Side-chain requirements for a minibinder against a bacterial acid phosphatase

A binder to this site on an acid phosphatase from Pseudomonadota must cover nonpolar surface while accommodating the polar groups around it. The target's W42, F45, I67 and L68 share the site with the acidic E39 and E46, several histidines, and a loop running from G70 to H73. Shielding nonpolar groups from water is generally favorable, whereas burying a charge or a backbone carbonyl without a partner is costly.

The target sequence is: MQIESITLVRHGMTEWADQGKHTSDTDIGLTFAGRADAEALWAAFENQGHFDGIYSSPLIRAHHTAILAGFAHPQLHDDLMEWRYGRYEGKTTQEIHKENPEWSIFRCGGPEGESPAEVTERCDRLLHDWDTKGHKHVLCFAHGHILRALATRWLGLDLRFGDHLHLDPGSISRLAWEHDTPALHLWNYCPRYTHIGPGRPAQ

The starting design is a helical minibinder of 74 residues: MLEELKRAVRALSEEEQQEVIRRTKARGNPYTAETGEEFIRELEELFAEADEGFQRLLFEVIMRYIAEAKEALR

This is the structural model for those sequences.
Amino acid sequence: MQIESITLVRHGMTEWADQGKHTSDTDIGLTFAGRADAEALWAAFENQGHFDGIYSSPLIRAHHTAILAGFAHPQLHDDLMEWRYGRYEGKTTQEIHKENPEWSIFRCGGPEGESPAEVTERCDRLLHDWDTKGHKHVLCFAHGHILRALATRWLGLDLRFGDHLHLDPGSISRLAWEHDTPALHLWNYCPRYTHIGPGRPAQ
Amino acid sequence: MLEELKRAVRALSEEEQQEVIRRTKARGNPYTAETGEEFIRELEELFAEADEGFQRLLFEVIMRYIAEAKEALR
Repeated sequence: MQIESITLVRHGMTEWADQGKHTSDTDIGLTFAGRADAEALWAAFENQGHFDGIYSSPLIRAHHTAILAGFAHPQLHDDLMEWRYGRYEGKTTQEIHKENPEWSIFRCGGPEGESPAEVTERCDRLLHDWDTKGHKHVLCFAHGHILRALATRWLGLDLRFGDHLHLDPGSISRLAWEHDTPALHLWNYCPRYTHIGPGRPAQ
Repeated sequence: MLEELKRAVRALSEEEQQEVIRRTKARGNPYTAETGEEFIRELEELFAEADEGFQRLLFEVIMRYIAEAKEALR
């Protein structure tokens, strides 16, 4: 594989992300705080080397995050769109757990949405496409669940391991190598602020 | 917004224009401009293809590059 690194950016805050609602193809834009998240990314990427492939999900929240971070021409790629939740679109995890207490997107998928197998396939397609293009350093702007899924595929793991990865809005993560082994080099770095205290509830 | 942006670029010294161009390219944006007027033409093309929301974001981003270029050359 020619890919040396993949830098992952989760879009800035949106109204539904703030409320903990699952947002896929509902094309919600950034909040005022989400624009501030994106603007903080600008400084974080200053003098950070050269990316030879810059991509974004076509969904507005990701695309606008990329633009505000200083990347006016990201290539849009449908495989970077958020995991389709189906019937769970617009619901919180708490609401979903009333119906299915053991539900996890990585194990169960979205009912009438995407299965874990379908998301595995599109993550593997992304990695294949970027390798075929000869990219060495990819930057992509996308969404929480799809980026966690992509990380598990980079590591050669089953998608269920995505349950163990947390991403905040406006965060930067990096996939790369430890010698010849796929590895996480950076995870959930939030340029606008850092969560130093005890963890926060997921969502 | 485009006309204001074009005026802002033209108001820059040649050195400041080159710094804006350098900074945008260094981030990986696919601009090919080597002069301020070439850069303005590329901005015109972007604005022609963009809706109003995207145009507003482009305006903010380019003005930030301008501000940074001026600060870097102080």

All structures and binding effects described here are computed, and none has been measured. Each mutant is compared with the template, meaning the best design up to that point.

The predicted interaction with the target suffers greatly in the R64I mutant. In the starting design, R64 on binder helix 4 lies against target W42 and hydrogen-bonds to the backbone of target E39. Isoleucine is shorter and cannot form that bond, which may contribute, but the mutant cannot be placed reliably on the target, so its contacts are unknown. The starting design remains the template.

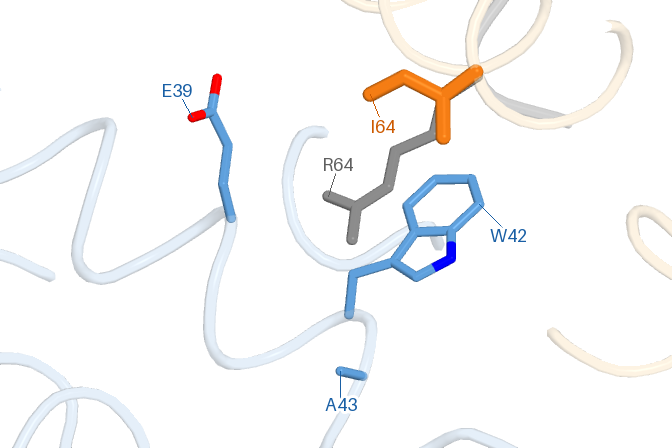
R64I laid onto the earlier design's pose near target E39, W42 and A43, with the old side chain gray, the new one orange and target residues blue. The close-ups each come from a single predicted structure, whose polar contacts are dashed; the text follows the consensus of the predictions, so the two can differ.

The F54T+E68Q mutant is predicted to be strongly affinity-enhancing and becomes the template. On helix 4, binder position 54 exchanges packing against target I67 for a hydrogen bond to target H64. Binder Q68 still rests on target W42, without the glutamate's hydrogen bond, and no longer holds a negative charge near target E46. Elsewhere, binder L58 gains contact with target I67 and A72, and binder N29 with target F71, while binder R23 loses its salt bridge to target E46 and binder R64 its backbone bond. The new polar contact and the relief of repulsion are both plausible causes, and the pair does not separate them.

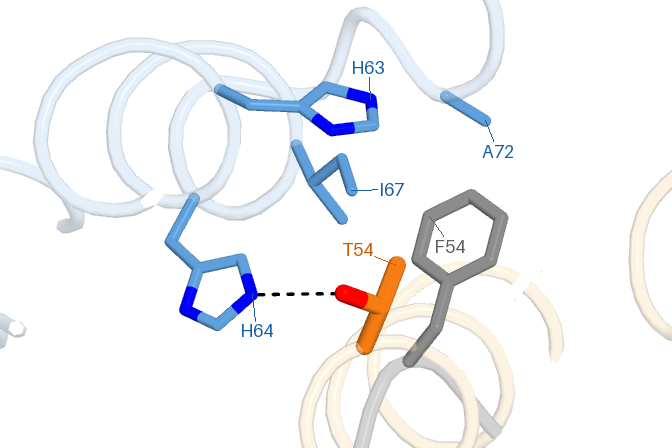
F54T beside target H63, H64, I67 and A72.

Within the binder, I62F increases predicted affinity and is carried forward. I62, on helix 4, has no persistent contact with the target, whereas phenylalanine reaches target A72. The larger side chain probably covers nonpolar surface that isoleucine leaves open, outweighing the loss of contact between binder N29 and target F71.

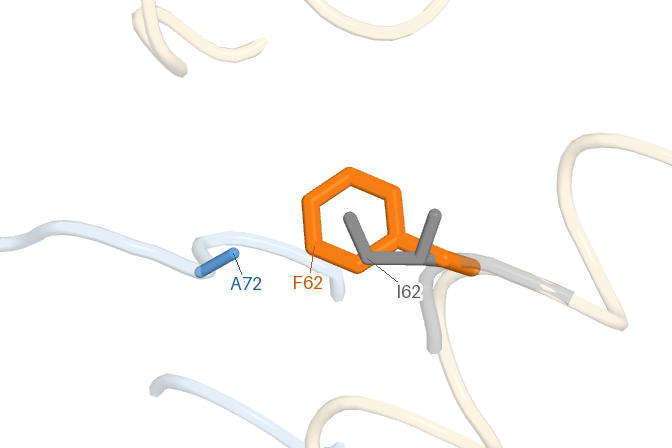
I62F beside target A72.

For K25V+R27G, modelled affinity shows a steep decline from the template, which is kept. Position 25 on binder helix 2 makes no lasting target contact as either residue. Binder R27, however, hydrogen-bonds to the backbone of target W42 and A69, lies against target W42, F45 and F71, and forms a salt bridge with target E46. Glycine merely grazes target I54 and F71, so the loss of the arginine's network is the likelier cause.

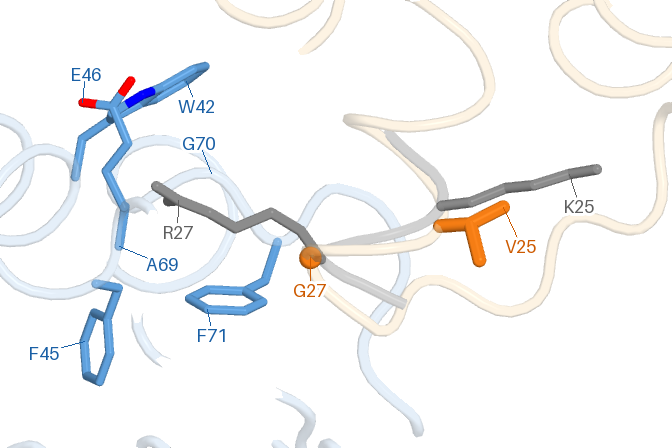
K25V+R27G with target W42, F45, E46, A69, G70 and F71.

The computed interaction is essentially unaffected by Y65F+Q68L, and the pair is not adopted. Both helix 4 positions stay against target W42. Binder Y65 gives up its hydrogen bond to the backbone of target G70, and binder Q68 gives up one that it makes to target E46 in this template. Unless the substitutions offset each other, these bonds appear dispensable while the packing remains.

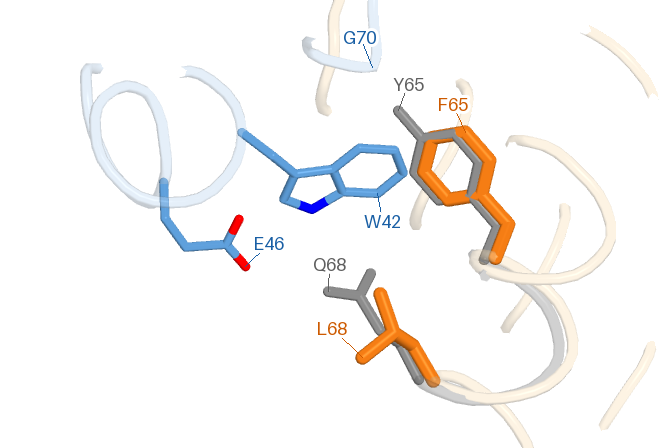
Y65F+Q68L with target W42, E46 and G70.

A26L+Y65M is predicted to be affinity-reducing and is set aside. On binder helix 2, A26 only brushes target G49 and H50, and leucine finds no stable partner. Binder M65 touches target W42 and G70 but lacks the tyrosine's backbone bond, while binder R27 shifts from target F45 to G70. Since the mutant with F65 tolerates losing that bond, the missing aromatic ring is the more plausible explanation, although A26L may contribute.

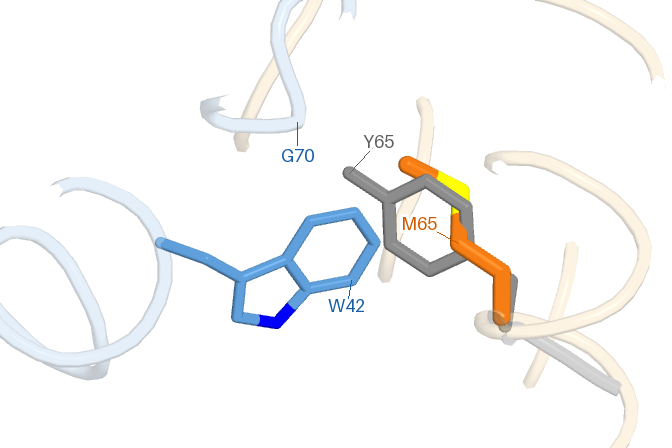
Y65M beside target W42 and G70.

The R27Y+P30L change decreases the binder's expected affinity, so the template stands. Tyrosine keeps a hydrogen bond to the backbone of target W42 and lies against target G70 and F71, but loses the arginine's bond to target A69, its salt bridge, and its packing with target W42 and F45. In the binder loop, L30 loses the contact that proline makes with target H73, although binder N29 regains target F71. Either substitution could account for the decline.

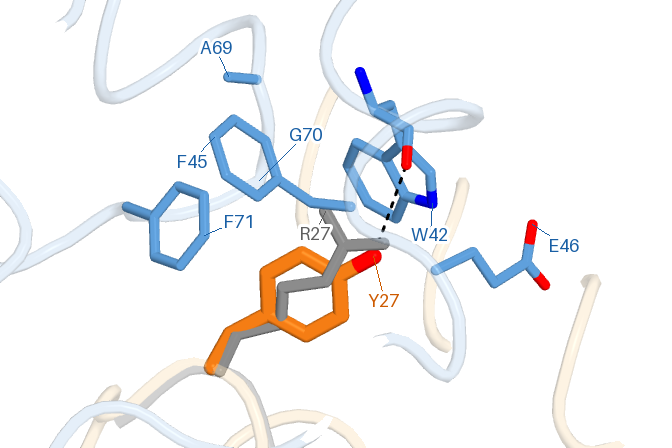
R27Y among target W42, F45, E46, A69, G70 and F71.

With D51M+V61Y, predicted affinity falls far below that of the template, and neither substitution is kept. Binder loop residue D51 is only in glancing contact with target I60, and methionine makes no steady contact. On helix 4, binder V61 sits against target W42 and I67. Tyrosine extends this to target G70 and A72 and bonds to the G70 backbone, while binder Y65 loses its own bond there and binder R27 leaves target F45. The bulky ring probably crowds its neighbors, a reminder that added contacts need not improve the fit.

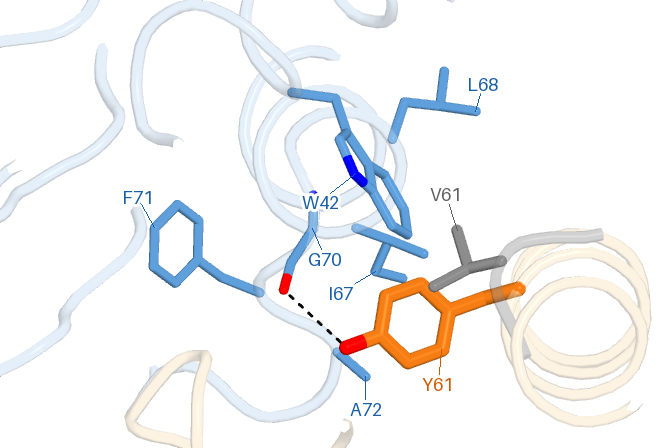
V61Y among target W42, I67, L68, G70, F71 and A72.

The modelled interaction suffers in the R27F+V61L mutant, which is not retained. Binder F27 lies against target W42, F45, E46, G70 and F71, but can form neither the arginine's backbone bonds nor its salt bridge. Binder L61 keeps the valine's contacts and adds target G70 and A72. Lost polar bonding at position 27 and excess bulk at position 61 are both consistent with the earlier mutants.

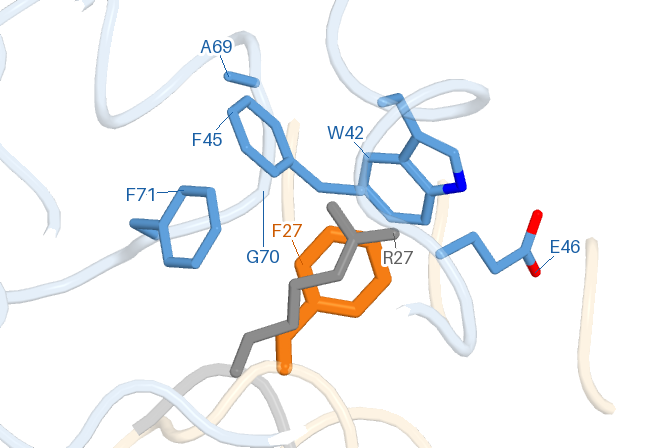
R27F among target W42, F45, E46, A69, G70 and F71.

D51W+T54S is computed to be affinity-reducing, leaving the template in place. Binder W51 settles against target I60, and binder S54 preserves the hydrogen bond to target H64, so the contacts do not explain the result. A role for the threonine's methyl group, or a cost of placing tryptophan in the loop, remains conjecture.

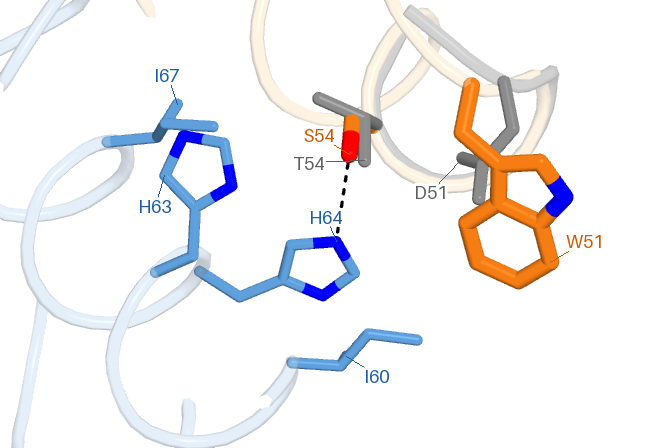
D51W+T54S with target I60, H63, H64 and I67.

Within the binder, A26G+E60Q does not appreciably alter predicted affinity and is not carried forward. Binder G26 remains at the margin, just brushing target H50. On helix 4, binder E60 lies near the like-charged target E39, and glutamine replaces that pairing with a hydrogen bond. The exchange looks favorable, but water may already screen the charges, or glycine may offset a gain by loosening helix 2.

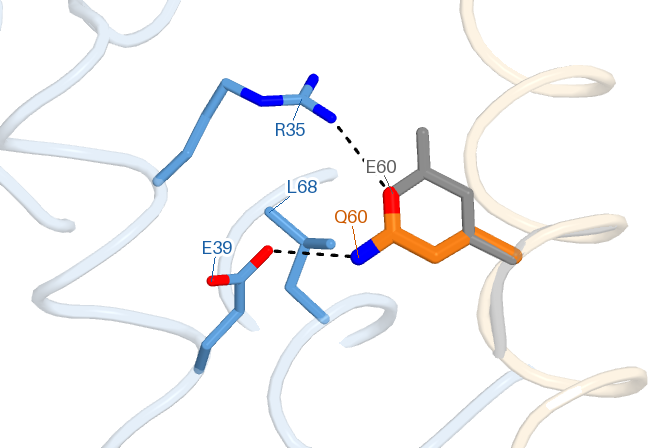
E60Q beside target R35, E39 and L68.

For N29F+Y31K, predicted affinity improves over the template, and this mutant takes its place. In the binder loop, N29 hydrogen-bonds to the backbone of target A72, whereas F29 lies against target H73. Binder Y31 has no steady contact in the outgoing template, and lysine only skims the same histidine. Binder R27 and Y65 also gain packing against target G70. Contact between the phenyl and imidazole rings is a reasonable explanation, though neither substitution is tested alone.

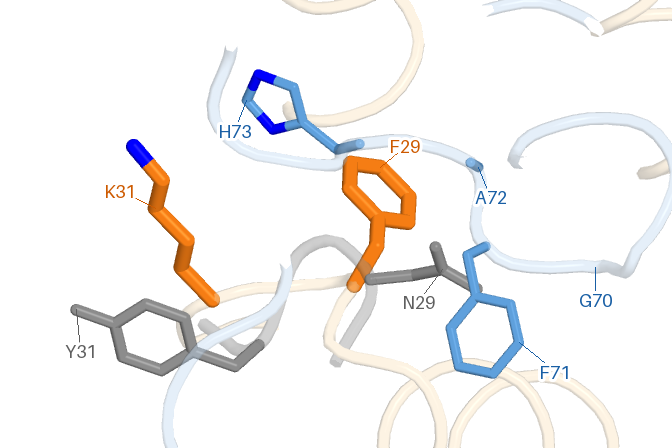
N29F+Y31K with target G70, F71, A72 and H73.

The expected interaction with the target is about the same in the E49S mutant, and the template is unchanged. E49 on binder helix 3 hydrogen-bonds to target H73, while the shorter serine makes no sustained contact. That bond seems to add little, perhaps because water is an equally good partner.

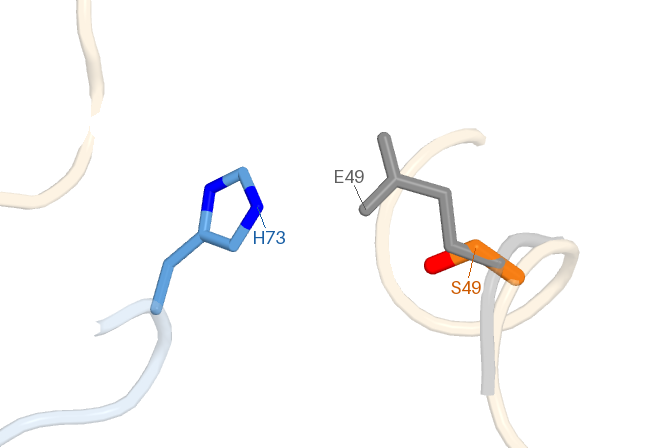
E49S beside target H73.

Q68A is predicted to be roughly affinity-neutral, and glutamine stays. Binder Q68 rests on target W42, and alanine loses this contact at no evident cost. As the mutant with L68 is also neutral, any earlier benefit from E68Q more likely reflects removal of the charge than a specific role for glutamine.

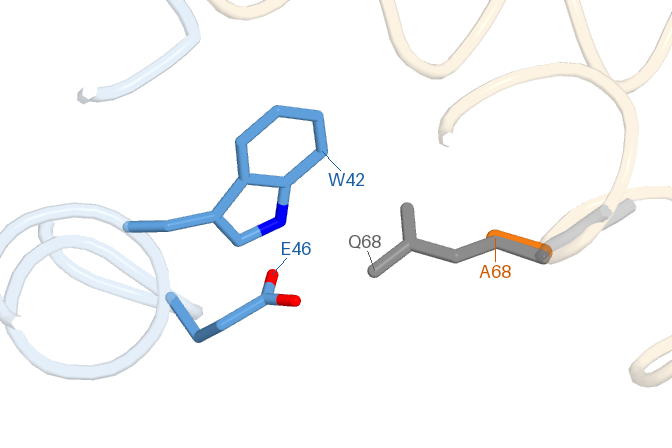
Q68A beside target W42 and E46.

The L46F+Y65L change sharply decreases the binder's predicted affinity and is discarded. On binder helix 3, F46 keeps the leucine's contact with target H73 and adds target A72. Binder L65 still touches target W42 but loses both packing and hydrogen bonding with target G70, and binder R27 loses target F45. The result again suggests a need for an aromatic ring at position 65, although crowding by F46 cannot be excluded.

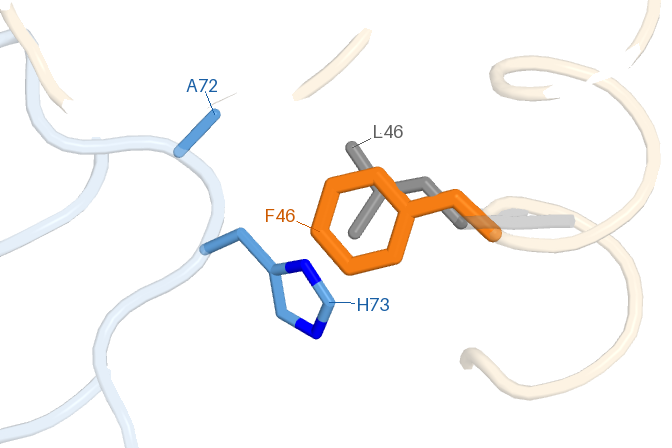
L46F beside target A72 and H73.

The best design overall carries N29F+Y31K+F54T+I62F+E68Q. It is predicted to bind far better than the starting design, and its interface is modelled with confidence.

Its sequence is: MLEELKRAVRALSEEEQQEVIRRTKARGFPKTAETGEEFIRELEELFAEADEGTQRLLFEVFMRYIAQAKEALR

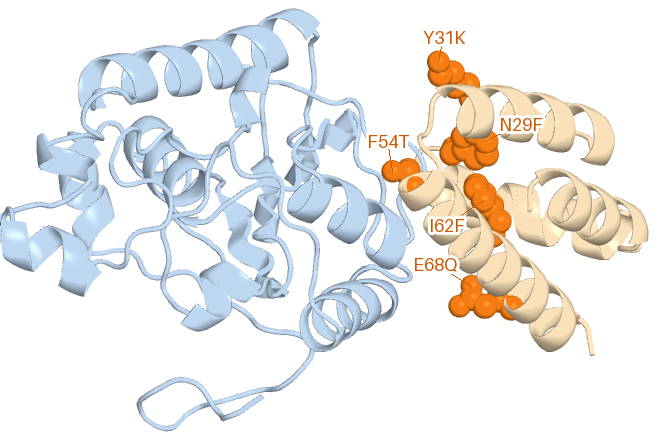
The whole final complex, with the target pale blue, the binder pale orange and the side chains that differ from the start as orange spheres.

The predictions favor a binder that surrounds target W42 and follows the target loop from G70 to H73. At binder position 27 they favor arginine, which combines packing with backbone hydrogen bonds. Along binder helix 4 they favor threonine at 54 facing target H64, a compact valine at 61, phenylalanine at 62 against target A72, an aromatic ring at 65 and an uncharged residue at 68. Binder R64 is best retained against target W42, while binder L57 and L58 supply nonpolar contacts that remain untested. In the binder loop, F29 together with K31 is preferred near target H73.

The predictions disfavor glycine or aromatic residues at binder position 27, larger side chains at 61, isoleucine at 64 and nonaromatic residues at 65, with the caution that most of these preferences are inferred from paired substitutions. Hydrogen bonds from binder positions 49, 60 and 68 appear to matter less than a close, uncrowded fit against the target's tryptophan and the adjoining loop.